Q: A glutamate stands out at this site, lying close to a binder aspartate despite their shared negative charge. It belongs to the target, a DUF3168 domain-containing protein from Staphylococcus.

The target sequence is: MSRHPLVRMYQLINSNDELVQLIKSKQKTKTDELPIFTFKIPETYQKTEYAPFIRLTVINLGNAVYRDNDSDHYLFSFAVETFAKSISEAYEISQKIISIFKTIDSKCFAQDLSEDEEFSLYNNMLSFRVLLNGKEQ

The starting 86-residue minibinder is: SEEEIIQEGKKLIHKAKNKELELMDEIEDMSDKEKIKAYENLISYLKELIKEAKELKKEADSEKLEVIIKDLKSLLKEIEEELKNQ

This is the structural model for those sequences.
Amino acid sequence: MSRHPLVRMYQLINSNDELVQLIKSKQKTKTDELPIFTFKIPETYQKTEYAPFIRLTVINLGNAVYRDNDSDHYLFSFAVETFAKSISEAYEISQKIISIFKTIDSKCFAQDLSEDEEFSLYNNMLSFRVLLNGKEQ
Amino acid sequence: SEEEIIQEGKKLIHKAKNKELELMDEIEDMSDKEKIKAYENLISYLKELIKEAKELKKEADSEKLEVIIKDLKSLLKEIEEELKNQ
């Protein structure tokens, strides 16, 4: 395996020009690096002024589900959370993220909106599922 | 300027997170011995980043740099716990 599936998902969204420009257009405080993180969001960025920011996490990395051409295929489920100043901002960014993952046949199967009281932000959590070939890591 | 120093500190957070991603990529194909070494290398790297962040704080005594140091130390602690579980 040459790459962890969550790292692949991270690189897809971190390198998408349309998403990059959309995030930058919403930033009150500019950052050199985009505020897109895996697992834990650094406390440094957990402020309204750095919104919108994004977190990717693993839901499930399953066992092989079938074999084709000497390769196992497996099901990978992951979450992408958008923390934003408004519901509409969170939704707009989320729709771009959904469109990005459609390009690799990764379907969004759940969307859960909540208010994160600690940050005074809205959190829209997208859940994705994708079938991966173990050979193409 | 203080702002430039704080921005350099933020870059250290991204360096740390990127190095963690590199470990995630590599570890699935490693033997137990290789995993231990990879964790030890990341721990050493994070300690270097913390040292660099502390030098930045000497140049610009800012609470923002204190939070940056806290973030780096939190990641270091997480990686040290992962190593113990190997």
């Amino acid at each position: 395996m040459s790459r962890h599936p969550l790292v692949r998902m991270y690189q897809l969204i971190n390198s998408n020009d349309e998403l990059v420009q959309l995030i930058k257009s919403k930033q009150k405080t500019k950052t050199d690096e985009l505020p897109i993180f895996t697992f834990k969001i650094p406390e440094t960025y957990q402020k309204t002024e750095y919104a919108p920011f994004i977190r990717l996490t693993v839901i499930n990395l399953g066992n092989a589900v079938y074999r084709d051409n000497d390769s196992d295929h497996y099901l990978f489920s992951f979450a992408v959370e958008t923390f934003a100043k408004s519901i509409s901002e969170a939704y707009e960014i989320s729709q771009k993220i959904i469109s990005i993952f459609k390009t690799i046949d990764s379907k969004c199967f759940a969307q859960d909106l909540s208010e994160d009281e600690e940050f005074s932000l809205y959190n829209n959590m997208l859940s994705f599922r994708v079938l991966l070939n173990g050979k193409e890591q | 300027s203080e702002e430039e120093i704080i921005q350099e500190g933020k870059k250290l957070i991204h360096k740390a997170k990127n190095k963690e991603l590199e470990l995630m990529d590599e570890i699935e194909d490693m033997s137990d011995k290789e995993k231990i070494k990879a964790y030890e290398n990341l721990i050493s790297y994070l300690k270097e980043l913390i040292k660099e962040a502390k030098e930045l704080k000497k140049e610009a005594d800012s609470e923002k740099l204190e939070v940056i140091i806290k973030d780096l130390k939190s990641l270091l602690k997480e990686i040290e716990e992962e190593l113990k579980n190997q």

How do they fit together?

A: The binder's first helix runs past target Y50, Y45 and F37 to V7 and H4. Its third helix places that aspartate, D71, beside the target's glutamate, E43. All structures and effects on binding here are computed, not measured.

Q: With the starting design as the reference, which way does affinity move with E20Q and L42M?

A: Upward, in the prediction, and this mutant becomes the reference. Neither original residue has a steady target contact. Binder Q20 now grazes target T38, while M42, in the second helix, still makes none. The contacts do not explain the gain.

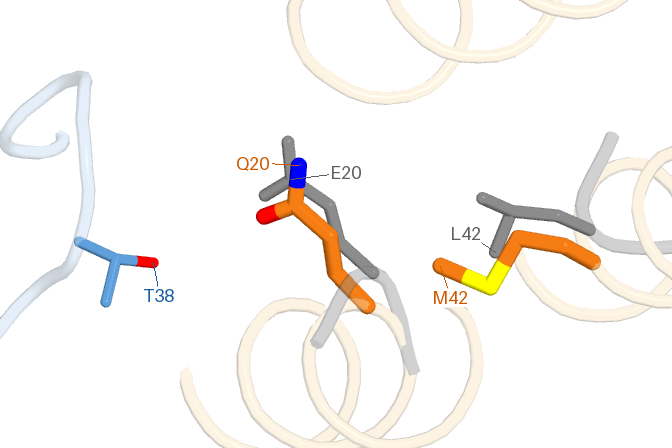
E20Q and L42M with target T38, showing old side chains in gray, new ones in orange and target residues in blue. Dashes in these pictures mark polar contacts in a single prediction; the discussion ignores those that don't recur across predictions.

Q: Do I68L and E78L leave binding unchanged?

A: No, predicted binding goes down. In the binder's third helix, I68 rests against target T44, which leucine only skims, and position 78 loses a faint contact with target K40. Binder I13 also leaves T44, and K17 switches hydrogen-bond partners. Looser packing around T44 may contribute.

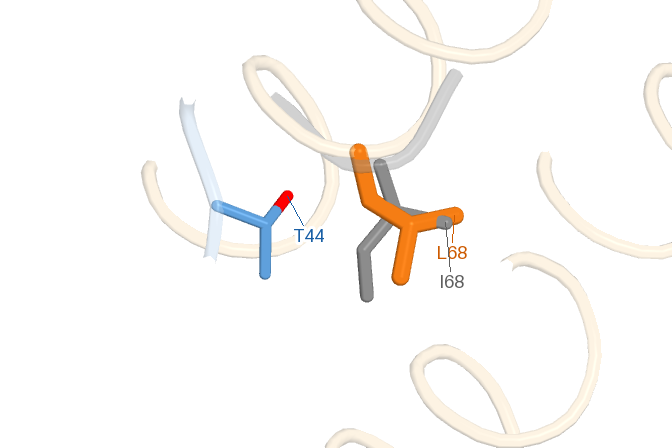
I68L beside target T44.

Q: Does L21Y improve complementarity at the interface?

A: No, modelled binding worsens greatly. Like leucine, tyrosine sits against target V7, Y10 and T38, and it adds a hydrogen bond to the T38 backbone. However, binder K17 loses its bonds to the target backbone, and binder D25 comes off V7. The larger ring probably disturbs its first-helix neighbours.

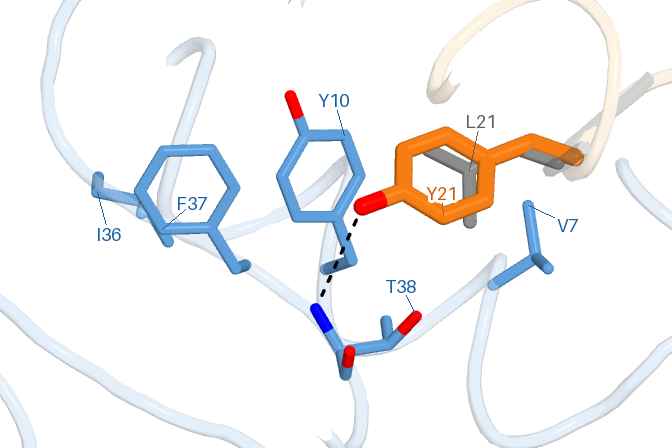
L21Y among target V7, Y10, I36, F37 and T38.

Q: Evaluate the effect of D29A and E78A on affinity.

A: Predicted affinity decreases sharply, and the mutant has no reliable bound arrangement. In the reference, binder D29 lacks a lasting target contact and E78 only brushes target K40, so direct contacts hardly account for the cost of removing these acidic groups.

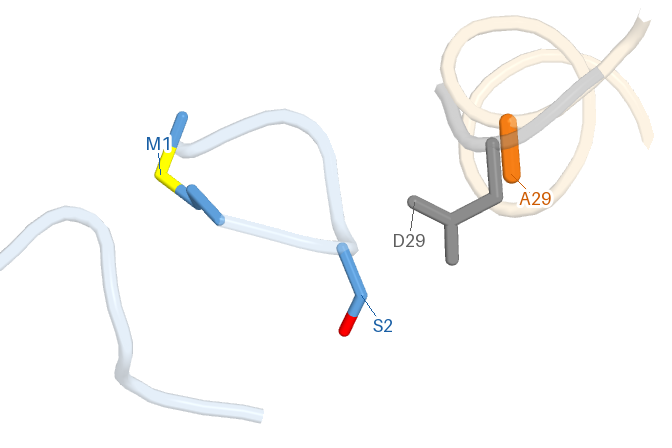
D29A with target M1 and S2.

Q: Where does affinity go with K10A and K17I?

A: Far downward, by computation. Binder K10 lies against target T44, Y45 and Y50 and hydrogen-bonds to Y50, whereas alanine scarcely reaches Y45. Binder K17 bonds to the backbone of target T38 and K40; isoleucine meets target F37, but its side chain cannot donate hydrogen bonds. Either first-helix replacement could be responsible.

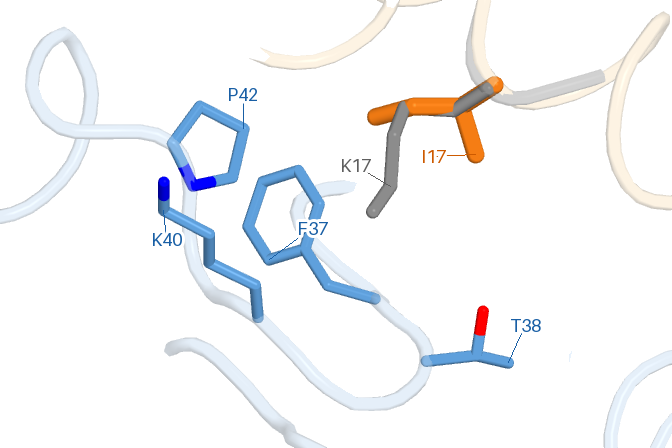
K17I with target F37, T38, K40 and P42.

Q: Is binding the same after L21P?

A: No, it is predicted to fall steeply. Binder L21 nestles against target V7, Y10 and T38, but the mutant cannot be placed with confidence. Proline lacks the backbone hydrogen that a helix uses for bonding, so it plausibly distorts the first helix as well as removing leucine's packing.

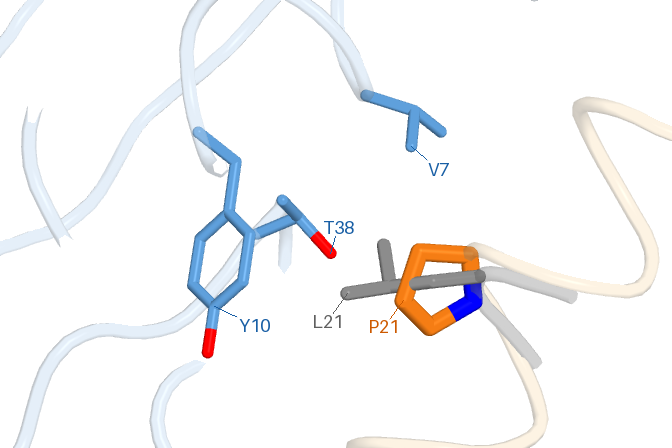
L21P laid onto the reference pose, with target V7, Y10 and T38.

Q: Do K10L and D71F give a better fit?

A: No, computed binding is much worse, with no dependable pose. In the reference, binder K10 hydrogen-bonds to target Y50, while binder D71 bonds to the backbone of target E43 and T44 and to the T44 side chain. Neither new side chain can make such bonds, and this pair cannot show which matters.

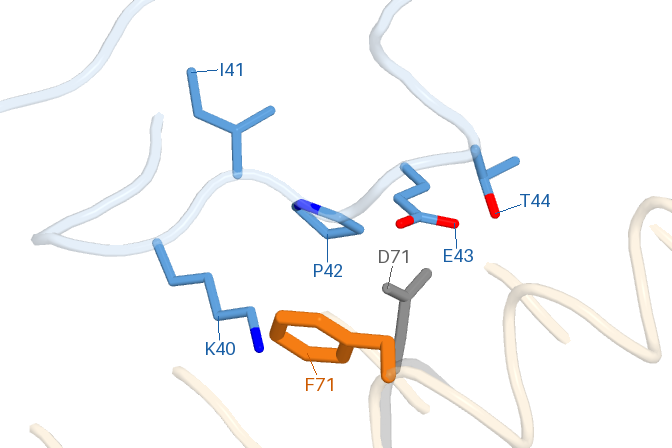
D71F with target K40, I41, P42, E43 and T44.

Q: Assess what D71N and S74Y do to affinity.

A: Expected affinity drops greatly, and the binding geometry becomes uncertain. Asparagine removes binder D71's like-charge pairing with target E43, but may accept the backbone hydrogen bonds less strongly. Tyrosine adds bulk where binder S74 just reaches target K40. Their effects cannot be separated.

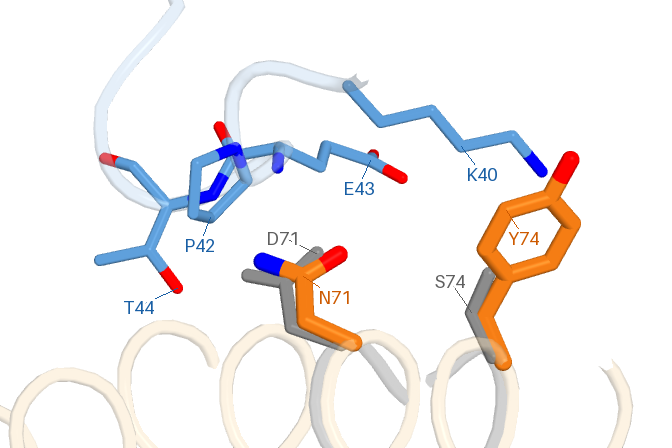
D71N and S74Y laid onto the reference pose, with target K40, P42, E43 and T44.

Q: In which direction do K17G, E28A and K64R move affinity?

A: Strongly downward, as modelled. Glycine gives up binder K17's bonds to the target backbone and generally destabilizes helices. Alanine trades binder E28's packing against target H4 for a glancing contact with S2. Binder K64 only skims target E49, and arginine gains a hydrogen bond to Y50, apparently too little to compensate.

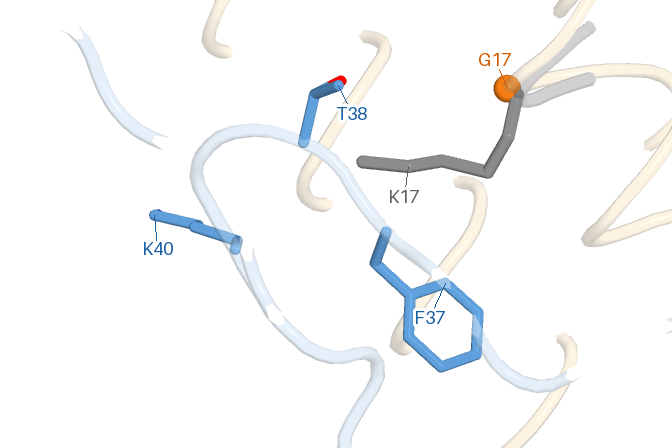
K17G with target F37, T38 and K40.

Q: Does D71H alone leave binding as it is?

A: No, predicted binding falls a long way, and no trustworthy pose emerges. This isolates binder position 71. Aspartate's compact carboxylate suits the backbone NH groups of target E43 and T44 and the T44 hydroxyl. Those bonds seem to outweigh repulsion from E43, which would also fit the mutants containing phenylalanine and asparagine here.

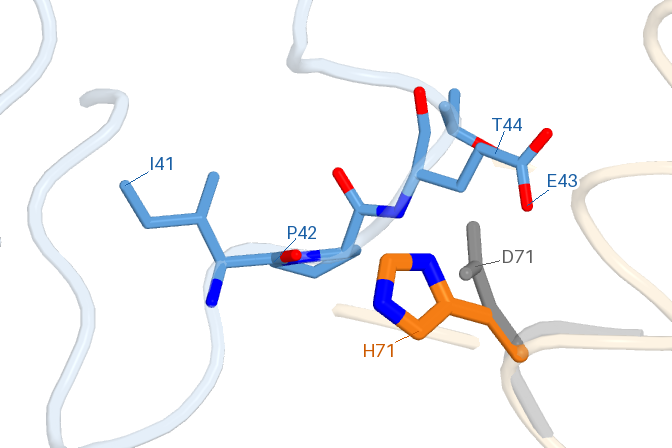
D71H laid onto the reference pose, with target I41, P42, E43 and T44.

Q: Is complementarity improved by I13V and E28V?

A: No, modelled binding worsens. Binder position 13 keeps target P42 but exchanges T44 for Y45, and binder V67 also loses T44. Binder V28 touches target R3 as well as H4. Thinner packing at T44 or valine's modest helix preference might explain the decline.

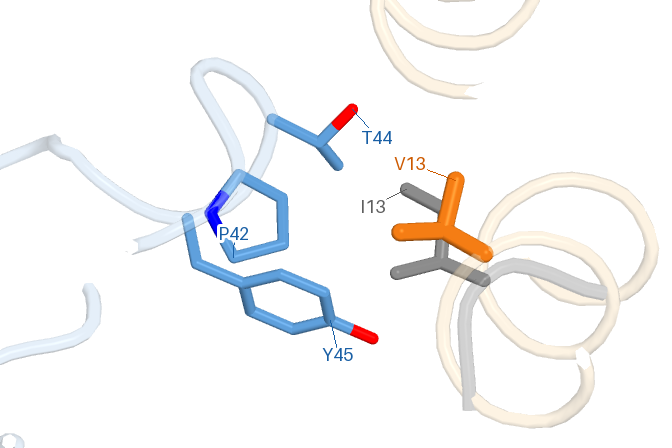
I13V with target P42, T44 and Y45.

Q: What effect do K17A and D25L have on affinity?

A: A large predicted decrease, with the binder's placement unresolved. In the reference, binder K17 bonds to the backbone of target T38 and K40, while binder D25 bonds to that of target H4 and leans on V7. Nonpolar side chains cannot supply these hydrogen bonds, a likely reason for the loss.

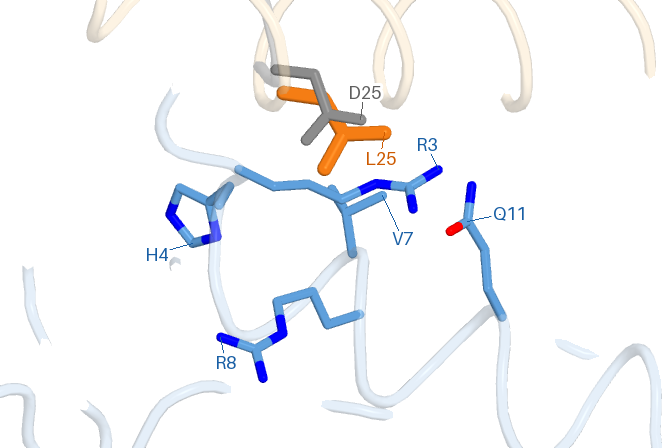
D25L laid onto the reference pose, with target R3, H4, V7, R8 and Q11.

Q: Which way does affinity shift with E28M, L75Y and E82Q?

A: Upward, by prediction, making this mutant the reference. Binder M28 spreads over target S2, R3 and H4, where glutamate meets only H4. Binder Y75 lightly reaches target F37 and P42, unlike leucine, and position 82 remains out of contact.

Binder K17 exchanges its bonds to the target backbone for a hydrogen bond to Y10 and a salt bridge with E33, so its earlier partners appear replaceable. Binder H14 gains a bond to target E33 but loses packing against Y45. No single replacement can take the credit.

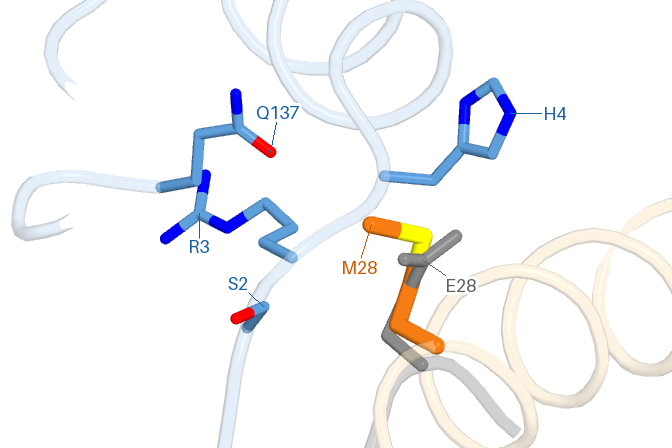
E28M with target S2, R3, H4 and Q137.

Q: Does binding stay level with I13E, M24L and E26D?

A: No, computed binding drops severely, leaving no credible docking arrangement. In the reference, binder I13 covers target P42, T44 and Y45, binder M24 fits among target H4, L6, V7 and F39, and binder E26 has no stable partner. Burying a charge at 13 or introducing a branched side chain at 24 could each be costly.

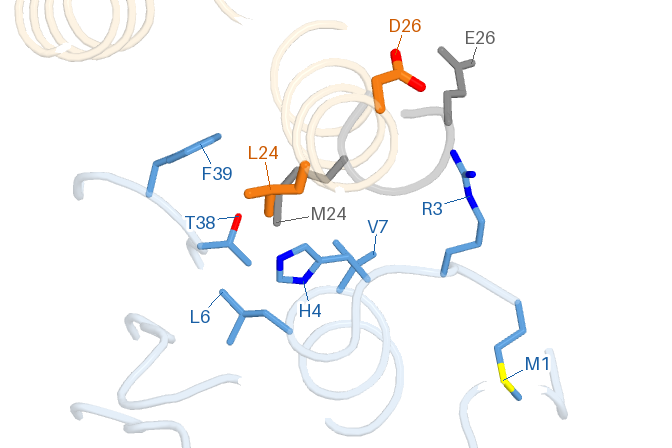
M24L and E26D with target residues including H4, L6, V7 and F39.

Q: Do M24Y and V67Y make the surfaces more complementary?

A: No, binding is predicted to be far weaker. Binder Y24 retains target H4 and F39 but loses L6 and V7. Binder Y67 only grazes target E43 and T44, where valine packs, and binder I68 leaves T44. Despite added packing by binder L21 and Y75, the rigid new rings seem poorly accommodated.

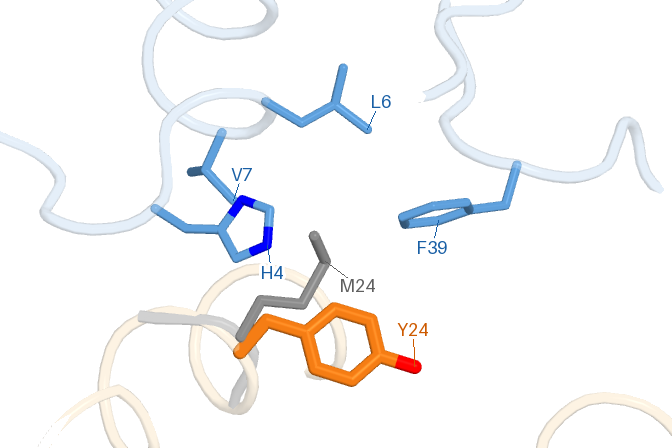
M24Y with target H4, L6, V7 and F39.

Q: Evaluate K10L on its own.

A: Predicted affinity increases, and this mutant is now the reference. Lysine contacts target T44 and Y50, with a hydrogen bond to Y50; leucine lies against Y45 and Y50. A nonpolar side chain of this size plausibly suits those aromatic rings.

Elsewhere, binder Q7 gains a bond to the target K30 backbone, binder K64 a salt bridge with target E49, and binder L21 contact with target T38, while binder H14 loses its bond to target E33. The result points to D71F as the trouble in the earlier pairing, although the background differs.

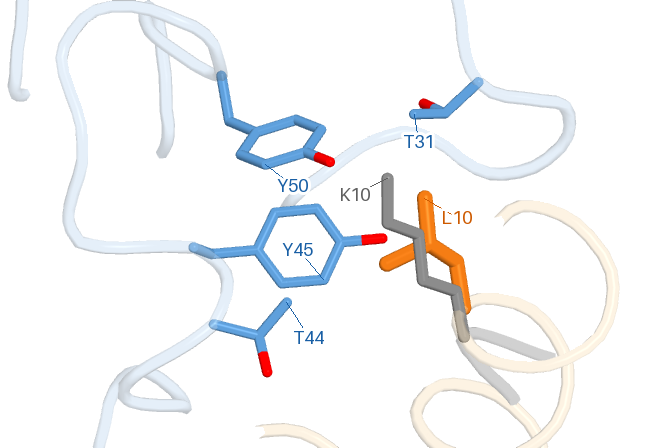
K10L with target T31, T44, Y45 and Y50.

Q: Where do H14L and K70H take affinity?

A: Downward, in the model. Binder L14 still meets target E33 and F37 but lacks histidine's packing and hydrogen bond with Y45. Binder K70's salt bridge with target E43 becomes a hydrogen bond from histidine, which is usually neutral. Either lost polar interaction may matter.

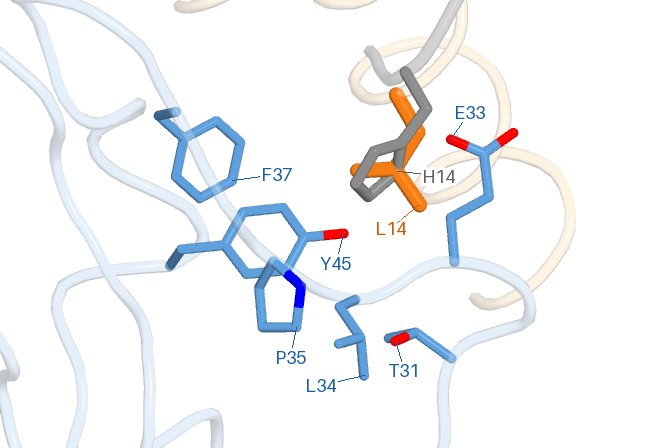
H14L with target residues including E33, F37 and Y45.

Q: Is binding unaffected by M24W and D25Q?

A: No, expected binding goes down. Binder W24 keeps target H4, V7 and F39 but swaps L6 for T38. Binder Q25 preserves aspartate's contacts with target V7 and the H4 backbone, and adds R3. As with tyrosine at 24, losing L6 may hurt, though the contacts offer no clear explanation.

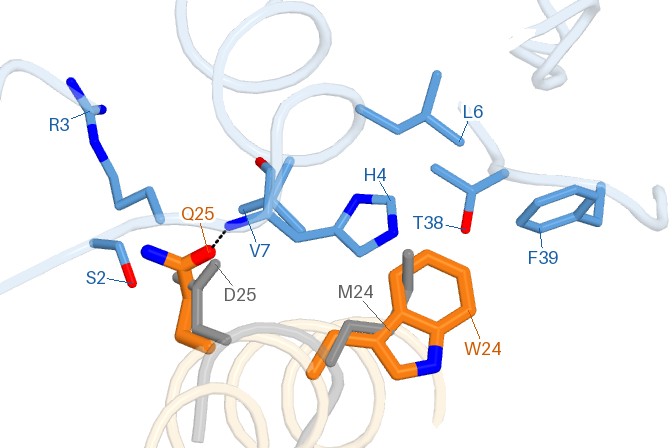
M24W and D25Q with target residues including R3, H4, L6, V7, T38 and F39.

Q: Do Q7E, M28E and Y75F improve the match to the target?

A: No, predicted binding worsens. Binder position 7 moves its hydrogen bond from the backbone of target K30 to that of D32, bringing negative charges together. Binder E28 only brushes target R3 and H4, where methionine packs, and binder F75 lacks tyrosine's contact with target K40. Binder L10 also loses target Y50, and binder K17 changes partners. Repulsion and reduced packing may both contribute.

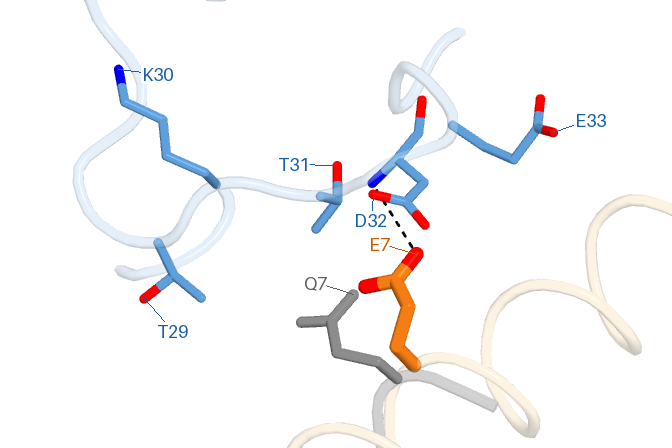
Q7E with target T29, K30, T31, D32 and E33.

Q: Which design comes out best overall?

A: The one carrying K10L, E20Q, E28M, L42M, L75Y and E82Q. It is predicted to bind far better than the start, with a confidently modelled interface.

Its sequence is: SEEEIIQEGLKLIHKAKNKQLELMDEIMDMSDKEKIKAYENMISYLKELIKEAKELKKEADSEKLEVIIKDLKSYLKEIEEQLKNQ

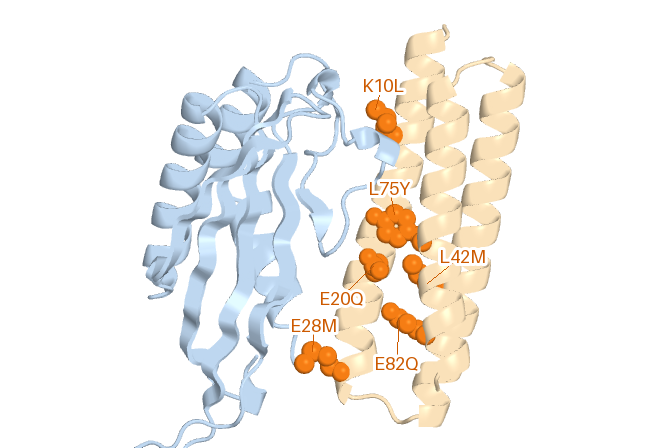
The whole final complex, with the target pale blue, the binder pale orange and side chains that differ from the start as orange spheres.

Q: What does this target want from a binder?

A: The clearest lessons come from single replacements. The predictions favor leucine at binder position 10 against target Y45 and Y50, leucine at 21 against target V7, Y10 and T38, and aspartate at 71 to bond with the target backbone at E43 and T44.

Combined replacements give more tentative support to binder I13, M24, M28, V67, I68 and Y75 for packing, and to binder H14, K17, D25 and K70 for hydrogen bonds and salt bridges.

The predictions disfavor proline or tyrosine at binder position 21 and, less certainly, aromatic rings at 24 or 67 and acidic side chains at 7 or 13. They also argue against replacing binder D71 merely because a target glutamate lies next to it.